Side-chain preferences at a helical surface of a Gilliamella DUF2732 family protein

The surface covered by the binder is a largely helical face of a DUF2732 family protein from Gilliamella, where nonpolar side chains lie among polar and charged ones. Every structure and binding outcome described here is a computational prediction rather than a measurement.

The target sequence is: MNSSNITQSKLNDISGKVKQKTEQRLCDLYINRLMQIGGHILDQNLTASEVNELLYQEAEKLRYQSYETNA

The starting design, an 86-residue minibinder, is: NAAALKRKEQEALMSIAEPSPEDRFLSKKEREKKNPRKALKIFKLARMAARSSRKASKSPKDRKDLKRKAKKLKKPIKYLKKLIAQ

In silico complex, binder last:
């Protein structure tokens, strides 16, 4: 079991790939999240007032997520 | 440029929650339509971005996935247009 040092180098490489994948995931989440929001609006037959509230909360979540990923 | 389009889409989505001084001059009915109108624009931009990305993609899996996403965005767009027209 003499590969512990290699494991640390491997973990650093995996961490870099996870960060890149996470950034790609966040970009894809905008489209996927919009599909979820659109489906919810249709399934629940939301009124204009209800759509307004839903979109307000989703925009706040997006703004909060932007602050968390700021380097 | 796809990155620039995604940035504009994100900025437009974030603008949904922003109050505007002009809001006080709108009726209650018109204020309720403000965010659905912004959402309609955002859904249309997202559909256009998916279709543009599909045209640029060489991966059959990605092309099929992007076609599905663009198709699923049509119904919310139609619903929002109807809601705004009320």
């Amino acid at each position: 079991m003499n590969s512990s040092n290699i494991t640390q180098s491997k973990l650093n490489d995996i961490s870099g790939k996870v960060k890149q994948k996470t950034e790609q995931r966040l970009c894809d989440l905008y489209i996927n999240r919009l599909m979820q929001i659109g489906g919810h609006i249709l399934d629940q037959n939301l009124t204009a007032s209800e759509v307004n509230e839903l979109l307000y909360q989703e925009a706040e979540k997006l703004r909060y997520q932007s602050y968390e990923t700021n380097a | 440029n796809a990155a620039a389009l995604k940035r504009k889409e994100q900025e437009a989505l974030m603008s949904i929650a922003e109050p505007s001084p002009e809001d006080r001059f709108l009726s209650k009915k018109e204020r309720e339509k403000k965010n659905p109108r912004k959402a309609l624009k955002i859904f249309k931009l997202a559909r256009m971005a998916a279709r543009s990305s599909r045209k640029a993609s060489k991966s059959p899996k990605d092309r099929k996935d992007l076609k599905r996403k663009a198709k699923k965005l049509k119904k919310p767009i139609k619903y929002l247009k109807k809601l705004i027209a009320q």

The binder meets this face with helices 1, 3 and 4. Each variant is made from, and compared with, the best design so far, termed the reference.

The model indicates that K6V, in helix 1, greatly strengthens the interface. Where the lysine only grazes target C27, valine packs against C27 and Y30, suggesting that this patch prefers a compact nonpolar group to a long, charged one. Binder A3, A46 and A50 also gain contacts with target E23, L34 and I31, respectively. This variant becomes the reference.

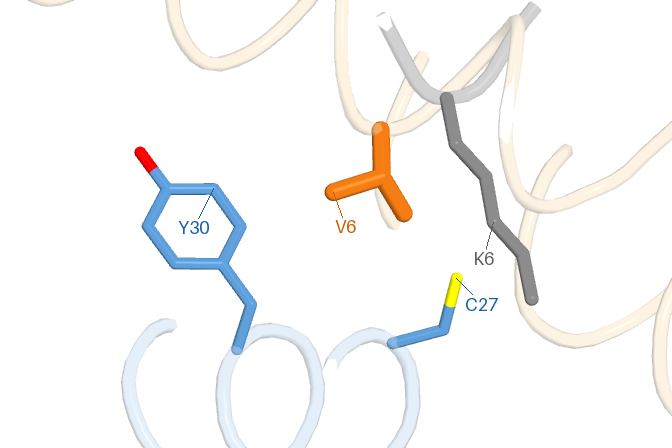
K6V beside target C27 and Y30, with the old side chain in gray, the new one in orange and target residues in blue. The close-ups each come from a single predicted structure, whose polar contacts are dashed; some don't hold up in repeat predictions, and the text doesn't count them.

With I42A, in helix 3, the binder is predicted to bind much as before. Alanine gives up most of the isoleucine's contact with target L34, while binder L73 picks up that residue, perhaps compensating. The reference is unchanged.

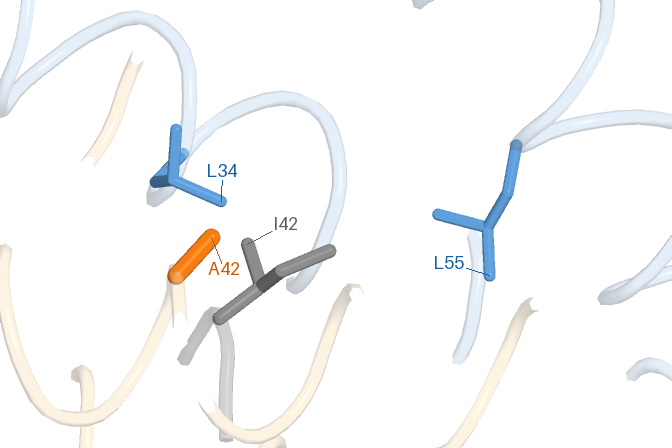
I42A with target L34 and L55.

The sequence containing A2I+N35V+L73Y is computed to bind far more loosely. In the reference, binder A2 brushes target C27, while binder N35 and L73 rest on target N52 and M35, respectively. The variant cannot be placed reliably on the target, so no new contacts identify the cause. It is set aside.

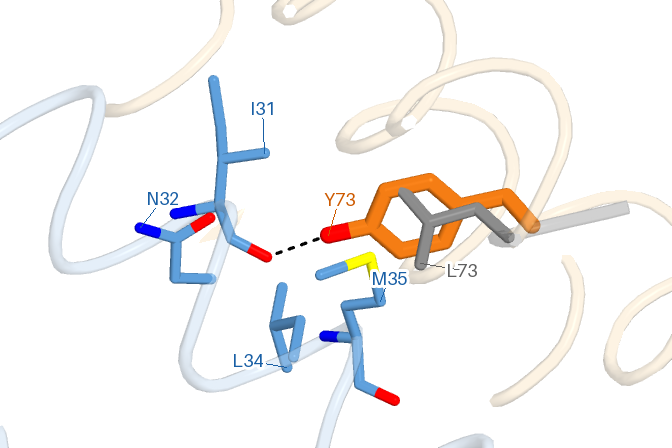
L73Y with target I31, N32, L34 and M35.

With K69M+K72I+Y79K, all in helix 4, predicted affinity falls sharply. In the reference, binder K69 forms a salt bridge to target D28 and a hydrogen bond to N32, binder K72 lies against target M35, and binder Y79 covers target I41, L42 and N45. Methionine cannot supply those polar bonds, and lysine lacks the tyrosine's ring, but without a dependable modelled complex no single mutation can be blamed. The reference stands.

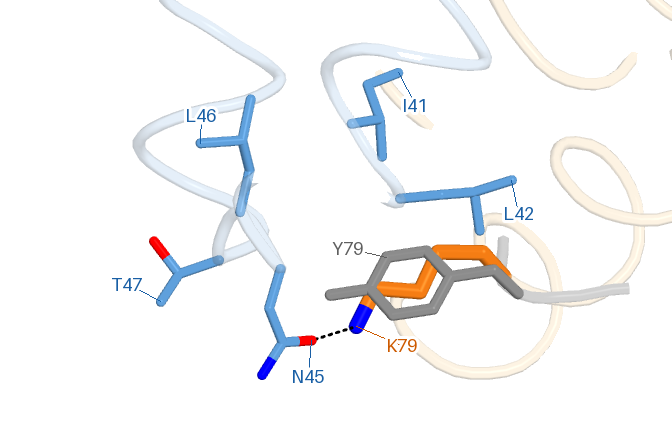
Y79K with target I41, L42, N45 and L46.

Carrying the loop mutation E18L, the binder is expected to attach about as firmly. The glutamate scarcely reaches target R63 and the leucine finds no consistent partner, so the added nonpolar surface apparently goes unused. The mutation is not kept.

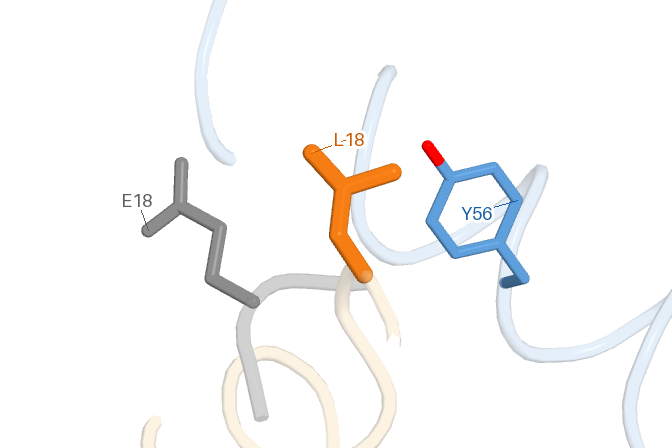
E18L near target Y56, with the old binder superimposed on the new pose.

Introducing Q10V+M14Y+A50G greatly lowers predicted binding. Binder V10 preserves the contact with target Y30, but binder Y14 lies on target L62, whereas the methionine meets A59 and R63. In helix 3, G50 nearly loses the alanine's contact with target I31. Either the bulky ring or the helix-loosening glycine could contribute, although the mutations are not separated. None is retained.

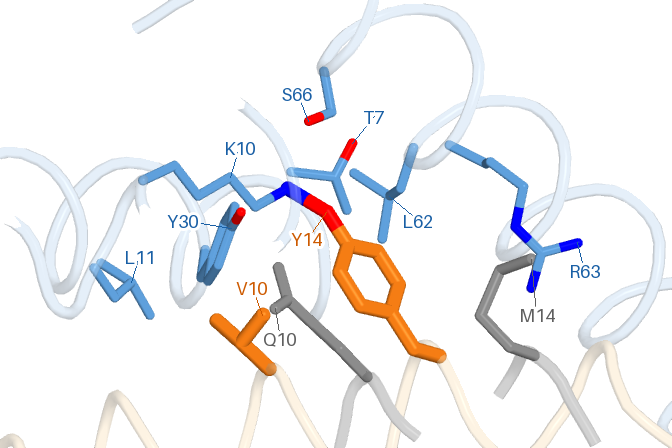
M14Y and Q10V with target residues including Y30, L62, R63 and S66.

In the model, P76Y in helix 4 leaves the interface about as strong. Tyrosine keeps the proline's contacts with target G38 and L42 and extends to M35 and G39. Contacts along binder helix 1 are meanwhile both gained and lost, and the wider local coverage brings no net advantage. The reference keeps proline.

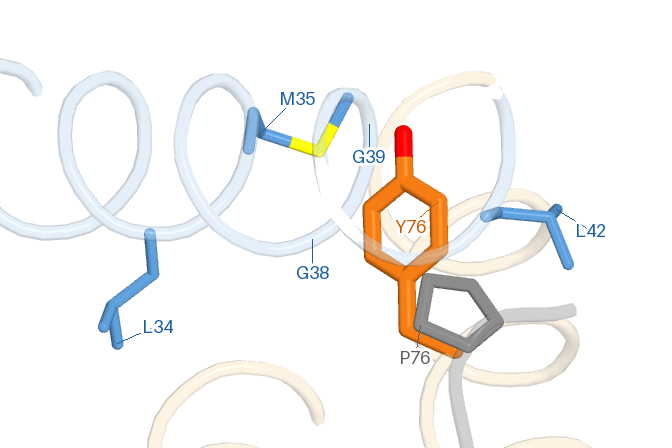
P76Y with target M35, G38, G39 and L42.

With R68W, also in helix 4, the binder is expected to bind about as avidly as before. Tryptophan settles against target M35, which the arginine only skims. Binder K69, K72 and L73 already contact that methionine, so further coverage may add little. The mutation is not adopted.

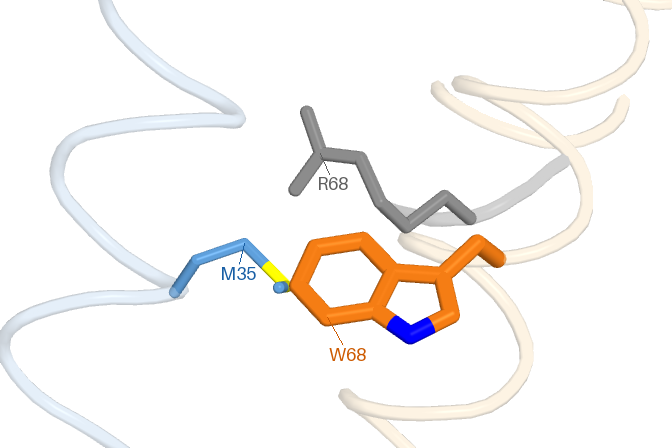
R68W beside target M35.

The sequence containing E9S+I42A+L66Y is predicted to bind more tightly. Binder E9 rests on target Y30 and L34, whereas the smaller serine packs against Y30 and hydrogen-bonds to it. Binder L66 hardly reaches target D28, whereas tyrosine lies against it and hydrogen-bonds to both Q24 and D28. Binder A42 again has little contact with target L34. Since I42A alone is neutral, the new hydroxyl groups plausibly explain the gain, though neither is tested separately. All three mutations join K6V in the new reference.

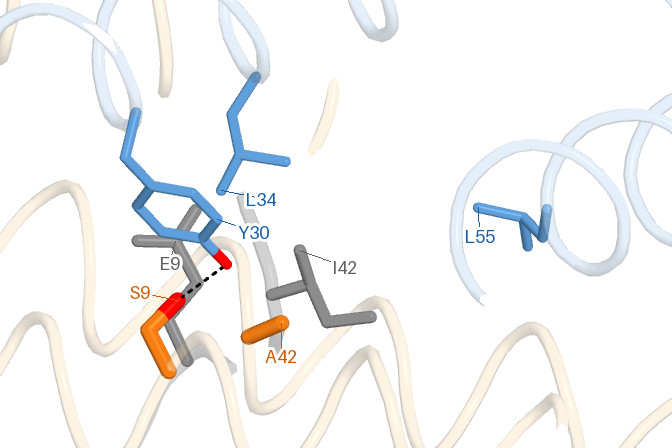
E9S and I42A with target Y30, L34 and L55.

With K75L, in helix 4, computed affinity stays about level. Both side chains remain at the fringe of target L42, and binder P76 loses its contact with that residue. Position 75 seems too peripheral to reward a nonpolar group, and the reference is unchanged.

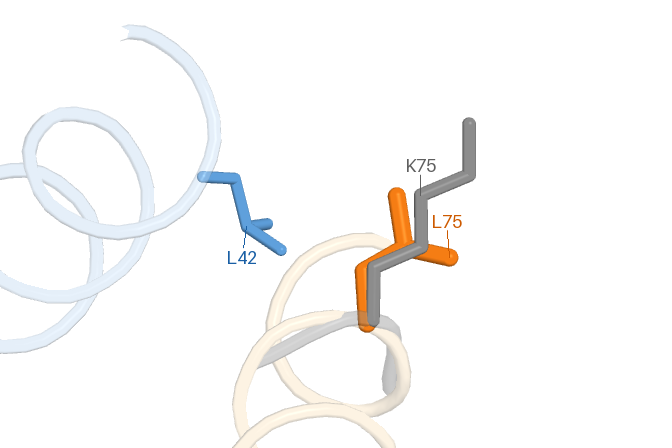
K75L beside target L42.

Carrying K69Q+P76V+Y79K, the binder is modelled as attaching with similar firmness. Binder Q69 loses the hydrogen bond to target N32, and binder K79 those to target N45 and the L46 backbone. Yet the three positions still pack against target I31, M35, G38, I41 and L42, which suggests that this packing matters more than the polar bonds. Y79K is thus tolerable in at least this setting. The reference stands.

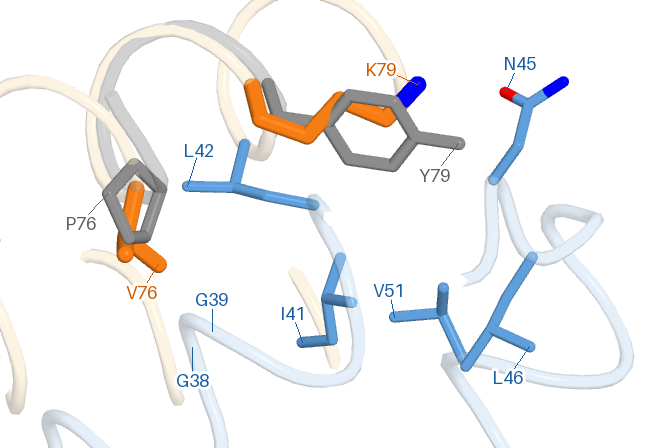
Y79K and P76V with target G38, I41, L42, N45 and L46.

Introducing A3G, in helix 1, leaves predicted binding essentially intact. Removing the methyl group forfeits packing on target E23 and leaves only a glancing approach to C27, so this contact appears dispensable. Alanine is retained.

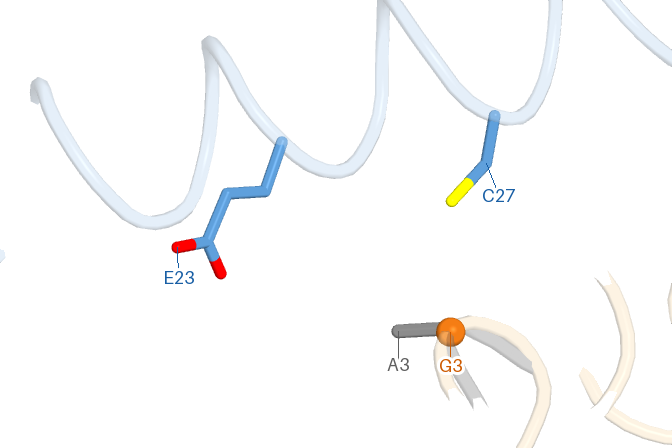
A3G with target E23 and C27.

The model suggests that R68E makes little difference to interface strength. The arginine's marginal contact with target M35 disappears, and glutamate makes no lasting replacement. Tolerance of both charge reversal and tryptophan implies that position 68 contributes little. The reference keeps arginine.

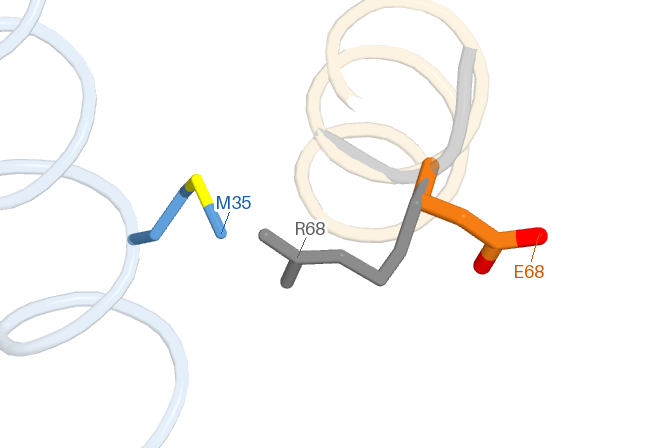
R68E near target M35.

With K69L+K72M+K75E, the binder is predicted to bind much as the reference does. Binder L69 keeps the packing on target I31 and M35 without the bond to N32, binder M72 still rests on target M35, and binder E75 stays at the edge of target L42. The hydrocarbon portions of binder K69 and K72 probably serve much as leucine and methionine do. These mutations are not carried forward.

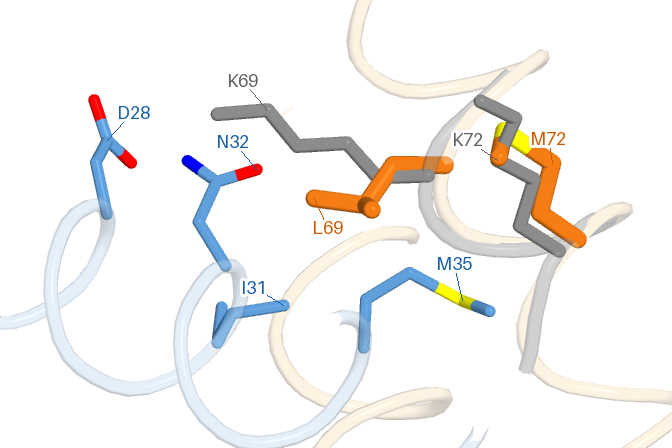
K69L and K72M with target D28, I31, N32 and M35.

With V6L+M14E+Y79V, affinity is expected to decrease. Binder L6 still meets target C27, Y30 and I31, and binder E14 still meets target L62 and R63, though it brings a charge beside the leucine. Binder V79 keeps target I41 but loses L42 and the hydrogen bonds to N45 and L46. Since binder K79 also lacks those bonds in a neutral variant, the lost packing is a likelier cause, as are crowding at position 6 and the charge at 14. None is isolated, and the variant is set aside.

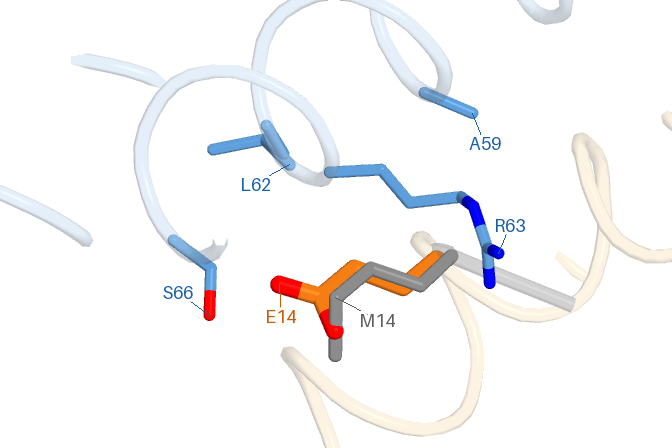
M14E with target A59, L62, R63 and S66.

Carrying P76V alone, the binder is computed to attach about as firmly. Valine lies on target G38 and L42 as proline does. Glycine's lack of a side chain presumably leaves room here for differently shaped partners. The reference is unchanged.

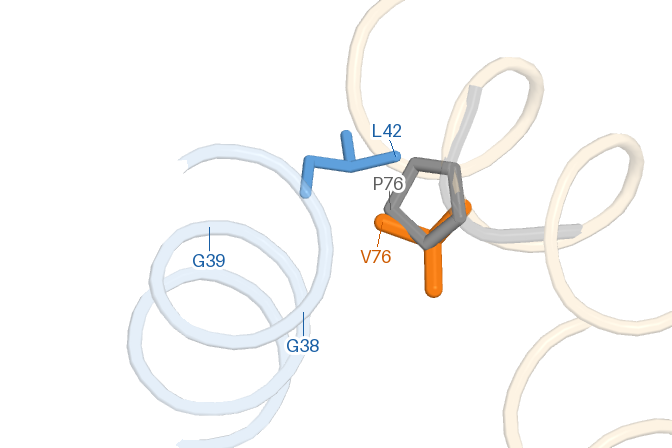
P76V with target G38, G39 and L42.

The best design overall carries K6V+E9S+I42A+L66Y, has a confidently predicted interface and ranks far above the start. Its sequence is: NAAALVRKSQEALMSIAEPSPEDRFLSKKEREKKNPRKALKAFKLARMAARSSRKASKSPKDRKDYKRKAKKLKKPIKYLKKLIAQ

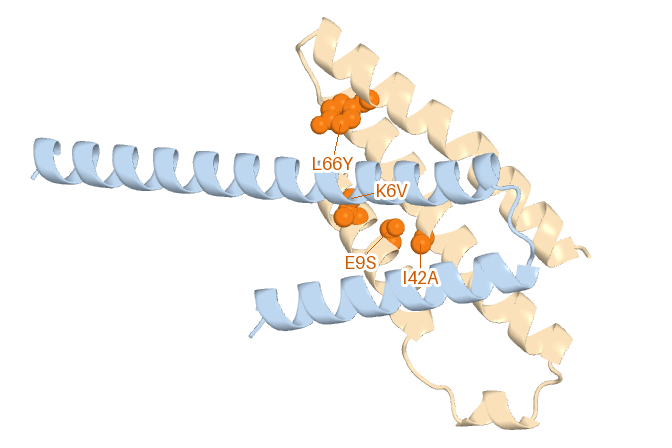
The final complex, with the target in pale blue, the binder in pale orange and side chains that differ from the start as orange spheres.

The predictions favor a binder that covers the target's nonpolar face and places hydrogen-bonding groups beside it. The clearest preference is for a compact nonpolar residue, valine, at binder position 6, against target C27, Y30 and I31. Serine at 9, facing target Y30, and tyrosine at 66, facing target Q24 and D28, are favored in combination. The modelled interface also rests on binder L13, M14 and I16 along the target helix from L55 to R63, binder F43 and L73 around target L34, and binder Y79 on target I41 and L42, although none of these is varied alone.

Binder positions 69, 72 and 76 appear to need hydrocarbon surface more than a particular residue, and position 79 a side chain long enough to reach target L42. The substitutions tried at 3, 18, 42, 68 and 75 offer no predicted gain on their own. The predictions argue against lysine at 6, and against the tested combinations that replace M14 with an aromatic or acidic residue, as well as A2I+N35V+L73Y and K69M+K72I+Y79K. For these combinations, the caution applies to each set as a whole.